The target was an ABM domain-containing protein, and the site was a patch of its loop, strand and helix residues, addressed by a helical minibinder of 66 residues.

Target sequence: MVARLWHGVTLTAVADAYLAFLRERAVADYRATPGNLAVHILRRDEGRLSHFITLTHWQSRQAIEAFAGADITRAKYYPEDAGFLLEYEPTVQHYEIEAYPIADP

Starting binder: GLYDLVGRAAENATPAERRVYIRIGRLIQRNPDSPETIDRLRRLFDEFRGDPATAARVERELDKLQ

Modelled complex:
Amino acid sequence: MVARLWHGVTLTAVADAYLAFLRERAVADYRATPGNLAVHILRRDEGRLSHFITLTHWQSRQAIEAFAGADITRAKYYPEDAGFLLEYEPTVQHYEIEAYPIADP
Amino acid sequence: GLYDLVGRAAENATPAERRVYIRIGRLIQRNPDSPETIDRLRRLFDEFRGDPATAARVERELDKLQ
């Protein structure tokens, strides 16, 4: 299992609208991609700036290619991001997941 | 300062207007130590906020700063 971690920054004044956009567009695209296992949006407000992380879980690096293209280290951006993001990080990091679920019946 | 004004304007803007405001905010963040660039961005901000119909001209000027 692989985690993909993307980080972005908005003005806090538009952070609620950005979260709504992510919910409608990015979450839907992640969940529609075969091999996506989970989608988490993390948000931290720091005064005038808000930090967002999308933390997504994937079956494999190959599964991520269907979402991000052949070079999965490149960040994927939507046209609408130009109305929200202050920073455009060009790359994203991937991590091998070793999971320890608490409980399952 | 100008950053706070951009945030307030963007909060109340239509999606199309917000894109222009956020673009100005991005250029402020990328040019913190250039008083000349900040002065140009302030003038463009005031122009666009005063008359959003100037969007195309303002965006062409912003293209020159990227």

The site comprised target L11 and L49 on strands, A82, G83 and F84 in a helix, and A13, V14, R48, L85, L86 and Y88 in loops. Binder helix 1 initially met target L11 and R48, while helix 2 lay along target A82 to Y88. Every structure and change in binding described here was computed, not measured. Each round made replacements in the parent sequence, the best design up to that point.

## Round 1: I22V/R26E

The I22V/R26E variant, set against the parent sequence, was predicted to be a weaker binder. On binder helix 2, I22 had rested against target G83 and F84, while R26 had hydrogen-bonded to the backbone of target L85 and touched L86 and Y88. The variant could not be placed reliably, and the effects of the smaller side chain and the reversed charge could not be separated.

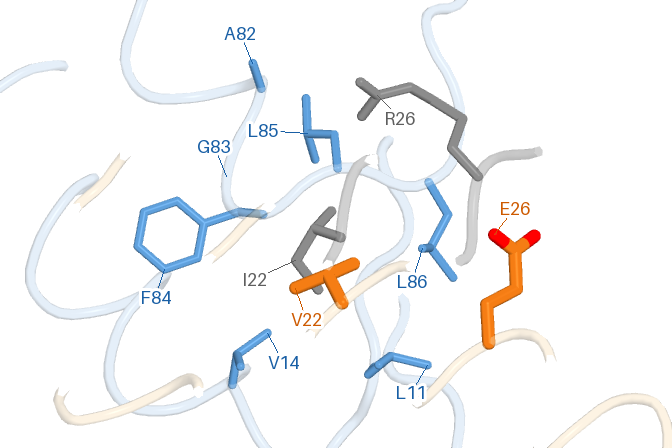
I22V/R26E near target L11, V14 and A82 to L86, with old side chains in gray, new ones in orange and target residues in blue. Each close-up shows one of several predicted models, with close polar atoms joined by dashes; the text counts only contacts that most of the models share.

## Round 2: R19A

R19A gave a predicted affinity loss. The helix 2 arginine had lain against target A82 and G83, and no dependable binding mode emerged with alanine. The parent sequence may have relied on the reach of that long side chain.

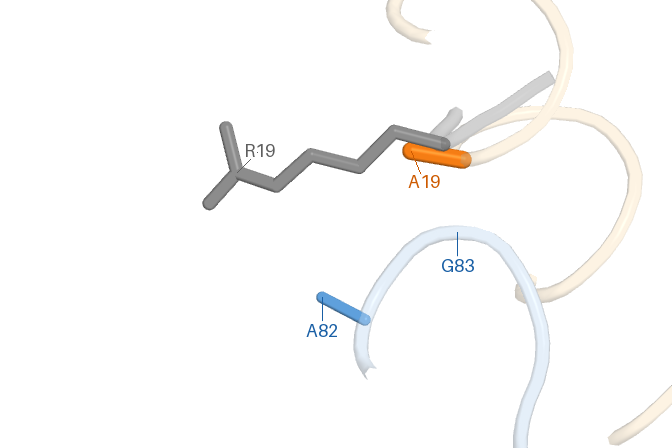
R19A beside target A82 and G83.

## Round 3: R26L

The R26L replacement reduced computed affinity. Leucine offered a nonpolar surface for target L86 and Y88, but neither a positive charge nor a side-chain donor for the L85 backbone. Either absence could have mattered, although the modelled complex was too uncertain to tell.

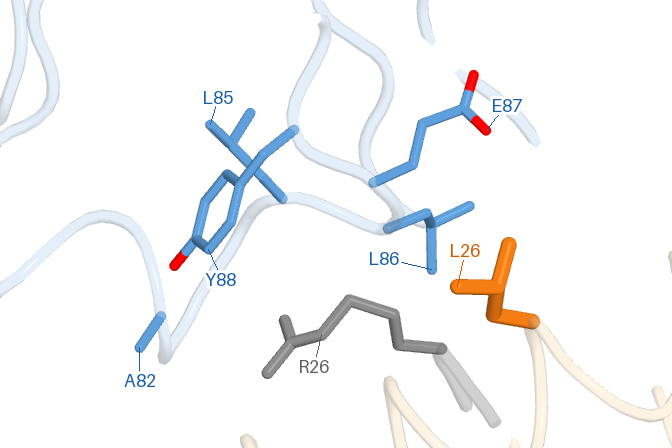
R26L with target A82 and L85 to Y88.

## Round 4: D4E/Q29E

The D4E/Q29E variant was expected to bind more weakly than the parent sequence. On helix 1, D4 had formed a salt bridge with target R48; on helix 2, Q29 had touched target L86 and hydrogen-bonded to E87. No trustworthy pose was obtained. A new carboxylate near E87 may have been repelled, or the longer acid at position 4 may have fitted R48 poorly.

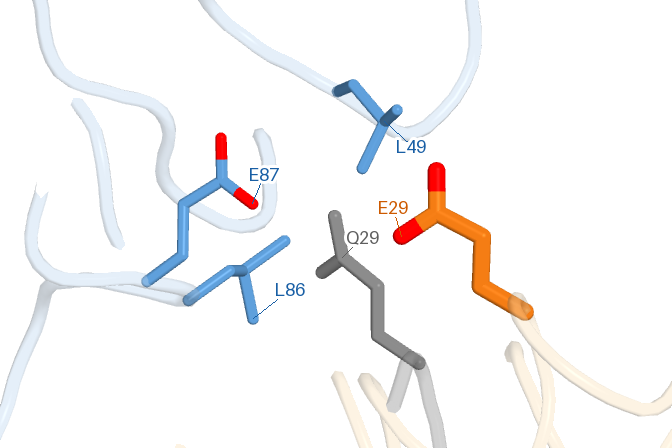
Q29E near target L49, L86 and E87.

## Round 5: R26Y

R26Y led to a loss of predicted affinity. The arginine's contacts with target L85, L86 and Y88 gave way to an unresolved arrangement. As with leucine, bulk without positive charge appeared insufficient here.

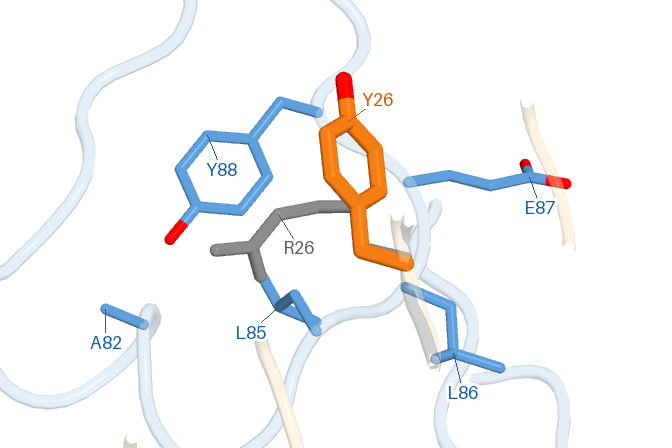
R26Y laid onto the parent sequence's pose, with target A82 and L85 to Y88.

## Round 6: Q29L

The Q29L replacement lowered modelled affinity. Leucine could in principle have covered target L86, but could not reproduce the glutamine's hydrogen bond to target E87, and the binder's placement became uncertain. Both replacements tried here removed the amide, suggesting that it was useful in this background.

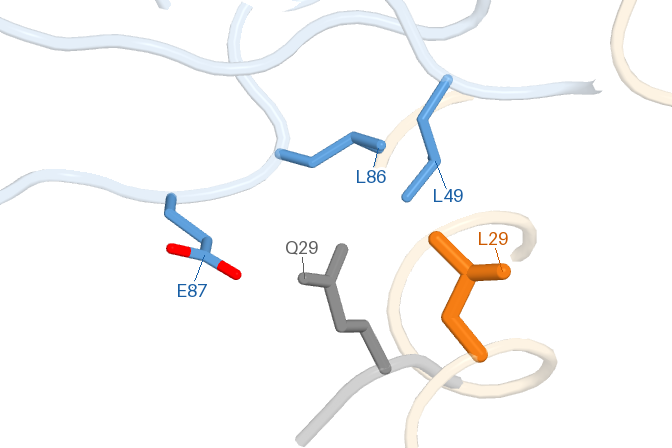
Q29L beside target L49, L86 and E87.

## Round 7: D4Y

Compared with the parent sequence, D4Y was a weaker binder in the prediction. The aspartate had paired with target R48 through both packing and charge, whereas the tyrosine variant had no well-defined pose. Loss of the salt bridge was a plausible cause.

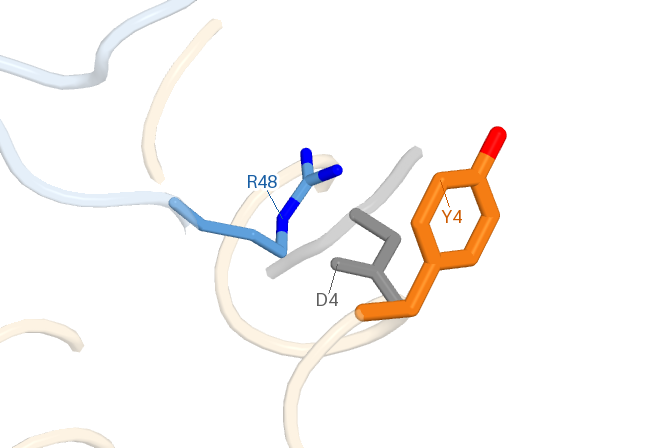
D4Y next to target R48.

## Round 8: I22E/F48L

I22E/F48L produced a predicted drop in affinity. Binder I22 had covered target G83 and F84, while binder F48, on helix 3, had made no consistent target contact. Burying a charge against that nonpolar patch was probably costly, but F48L might also have disturbed the binder's fold. No reliable complex was available to distinguish these explanations.

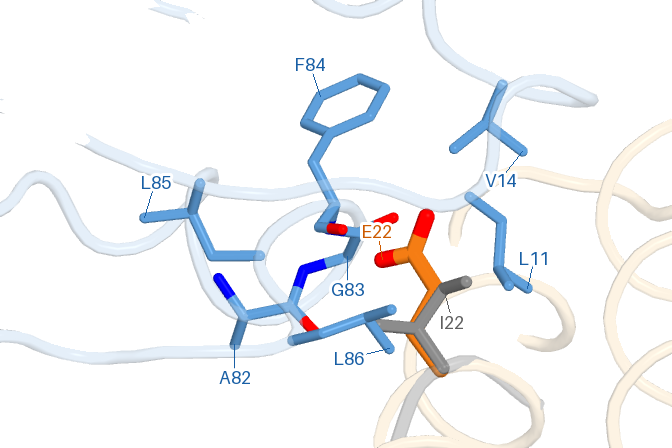
I22E overlaid on the parent sequence's pose, among target L11, V14 and A82 to L86.

## Round 9: Y3F

The Y3F replacement enhanced predicted affinity. The helix 1 tyrosine had contacted target L11; phenylalanine kept that contact and also reached target R48 and L49. Removing the hydroxyl likely let the ring settle more closely against the leucines and the arginine's aliphatic stem. Y3F entered the parent sequence.

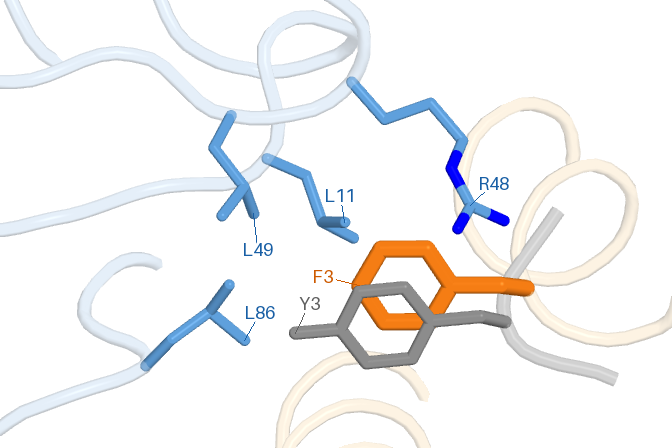
Y3F among target L11, R48, L49 and L86.

## Round 10: G7S

The G7S variant was computed to be a stronger binder than the parent sequence. Glycine on helix 1 had only grazed target L11 and A13, whereas serine sat against L11, and binder D4 gained packing with target R48. A small side chain may have filled a gap or steadied the helix. G7S was carried forward with Y3F.

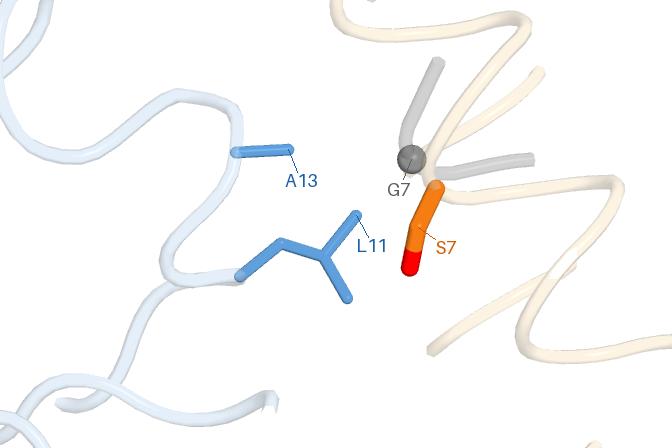
G7S beside target L11 and A13.

## Round 11: R19A/G25A

R19A/G25A gave a predicted affinity gain. On helix 2, A19 retained only a faint contact with target A82 and G83, while position 25 went from brushing target L86 to resting on L11. Binder R26 added a hydrogen bond to the target L86 backbone, although binder F3 and D4 lost their packing against target L49 and R48, respectively.

Because R19A alone had been unfavorable in round 2, G25A was a plausible source of the gain. However, the background had changed and G25A was never tested alone, so the credit remained unassigned. Both replacements were kept.

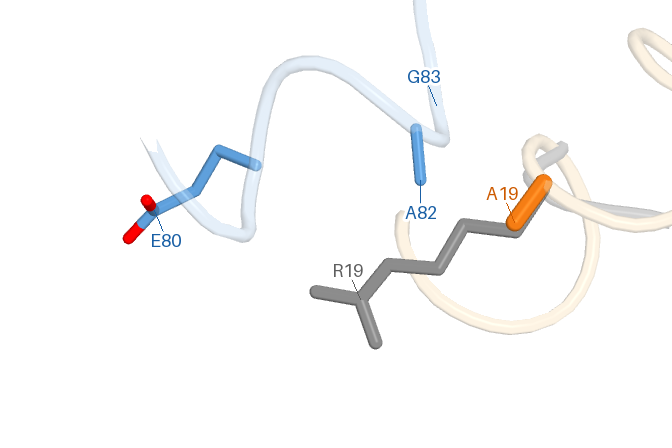
R19A near target E80, A82 and G83.

## Round 12: E11D

The E11D replacement reduced expected affinity. This helix 1 residue touched target A13 both before and after, so the contacts did not explain the result. Aspartate's lower helix propensity was one possibility, and E11 stayed.

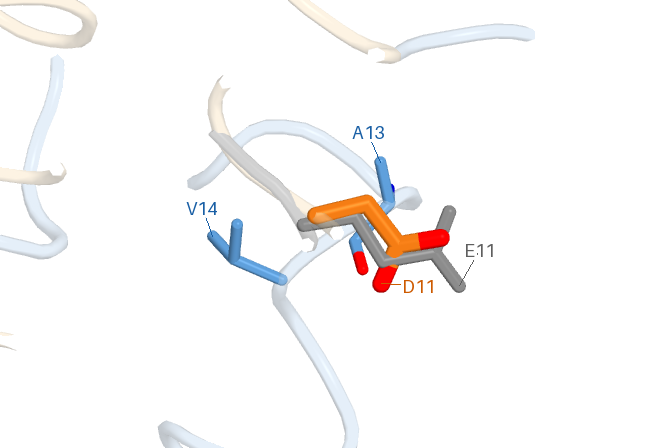
E11D beside target A13 and V14.

## Round 13: R26K

Set against the parent sequence, R26K was modelled as a stronger binder. Arginine had hydrogen-bonded to the backbone of target L85 and L86, whereas lysine simply lay against L86, a change that did not by itself account for the gain. Alongside the glutamate, leucine and tyrosine variants, it suggested that a flexible, positive side chain mattered more than those particular bonds. R26K joined the parent sequence.

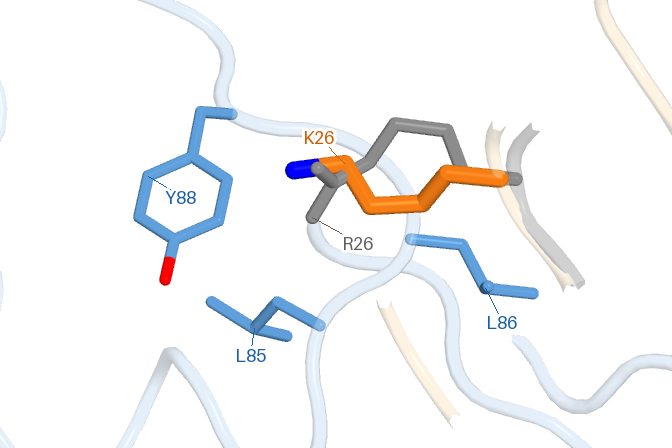
R26K with target L85, L86 and Y88.

## Round 14: I22L

I22L brought a large predicted affinity loss. Leucine kept the isoleucine's contacts with target L11, G83 and F84 and added L86, and binder K26 gained a salt bridge to target E87. Binder A25, however, lost its contact with target L11. The differently branched side chain may have shifted helix 2 into a poorer fit despite the added interactions, and I22 was retained.

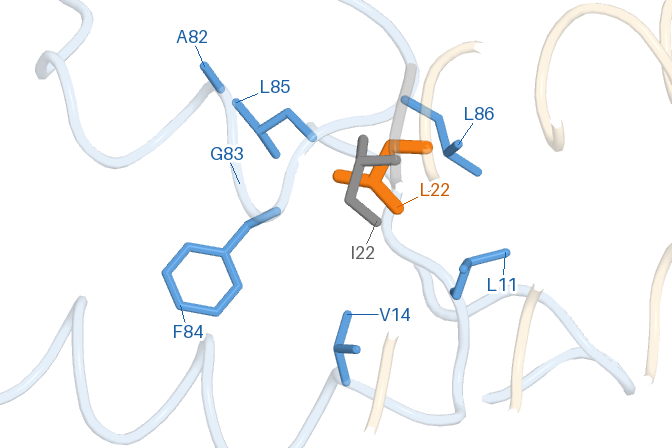
I22L among target L11, V14 and A82 to L86.

## Round 15: A19Y

The A19Y replacement weakened computed binding. Tyrosine pressed against target A82 and G83, which alanine had scarcely reached, and binder F3 recovered its contact with target L49. These added contacts left the loss unexplained, and the parent sequence kept A19.

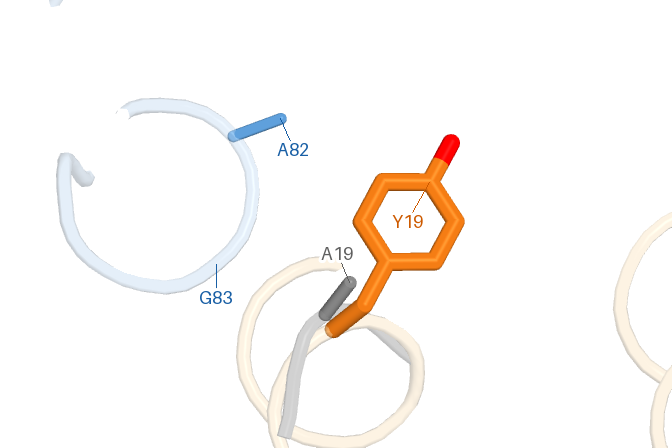
A19Y beside target A82 and G83.

## Round 16: R18P

The R18P variant was predicted to be a far weaker binder than the parent sequence. The helix 2 arginine had stretched across target V14, G83 and F84 and hydrogen-bonded to the G83 backbone; with proline, no credible pose was found. Proline probably removed those interactions and may also have distorted the helix, since it lacks a backbone amide hydrogen.

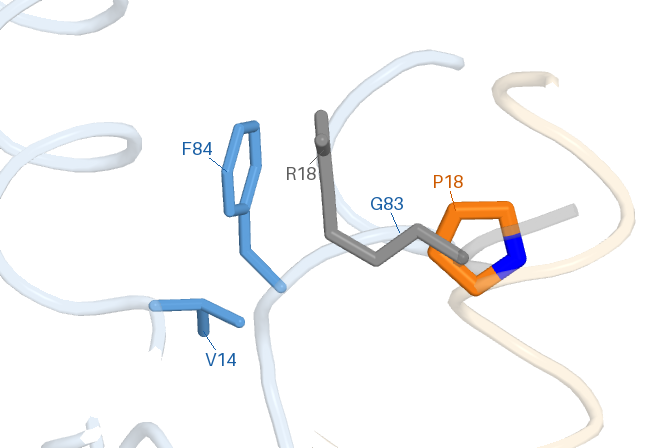
R18P superimposed on the parent sequence's pose, with target V14, G83 and F84.

## Final design

The best design was Y3F/G7S/R19A/G25A/R26K, from round 13. It was predicted to bind far better than the start, with a confidently modelled interface.

Final sequence: GLFDLVSRAAENATPAERAVYIRIAKLIQRNPDSPETIDRLRRLFDEFRGDPATAARVERELDKLQ

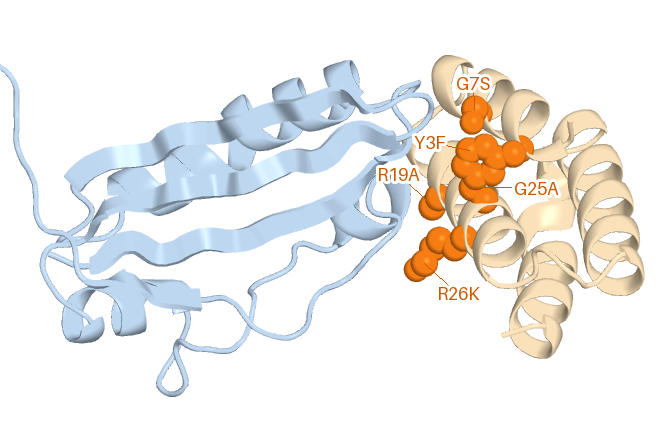
The whole final complex, with the target in pale blue, the binder in pale orange and side chains that differ from the start as orange spheres.

The predictions favored close, mostly nonpolar packing around target L11: phenylalanine at binder position 3, isoleucine at 22, which also covered target G83 and F84, and alanine at 25, introduced together with alanine at 19. Serine was preferred to glycine at 7, although it was not among the final steady contacts. Around this center, they favored arginine at 18 for the target G83 backbone, aspartate at 4 for target R48, glutamate at 11 beside target A13, and lysine at 26 against target L86.

They argued most strongly against proline at binder position 18 and leucine at 22, and also against tyrosine at 4 or 19, aspartate at 11 and, in the starting background, removal of the positive charge at 26 or the amide at 29.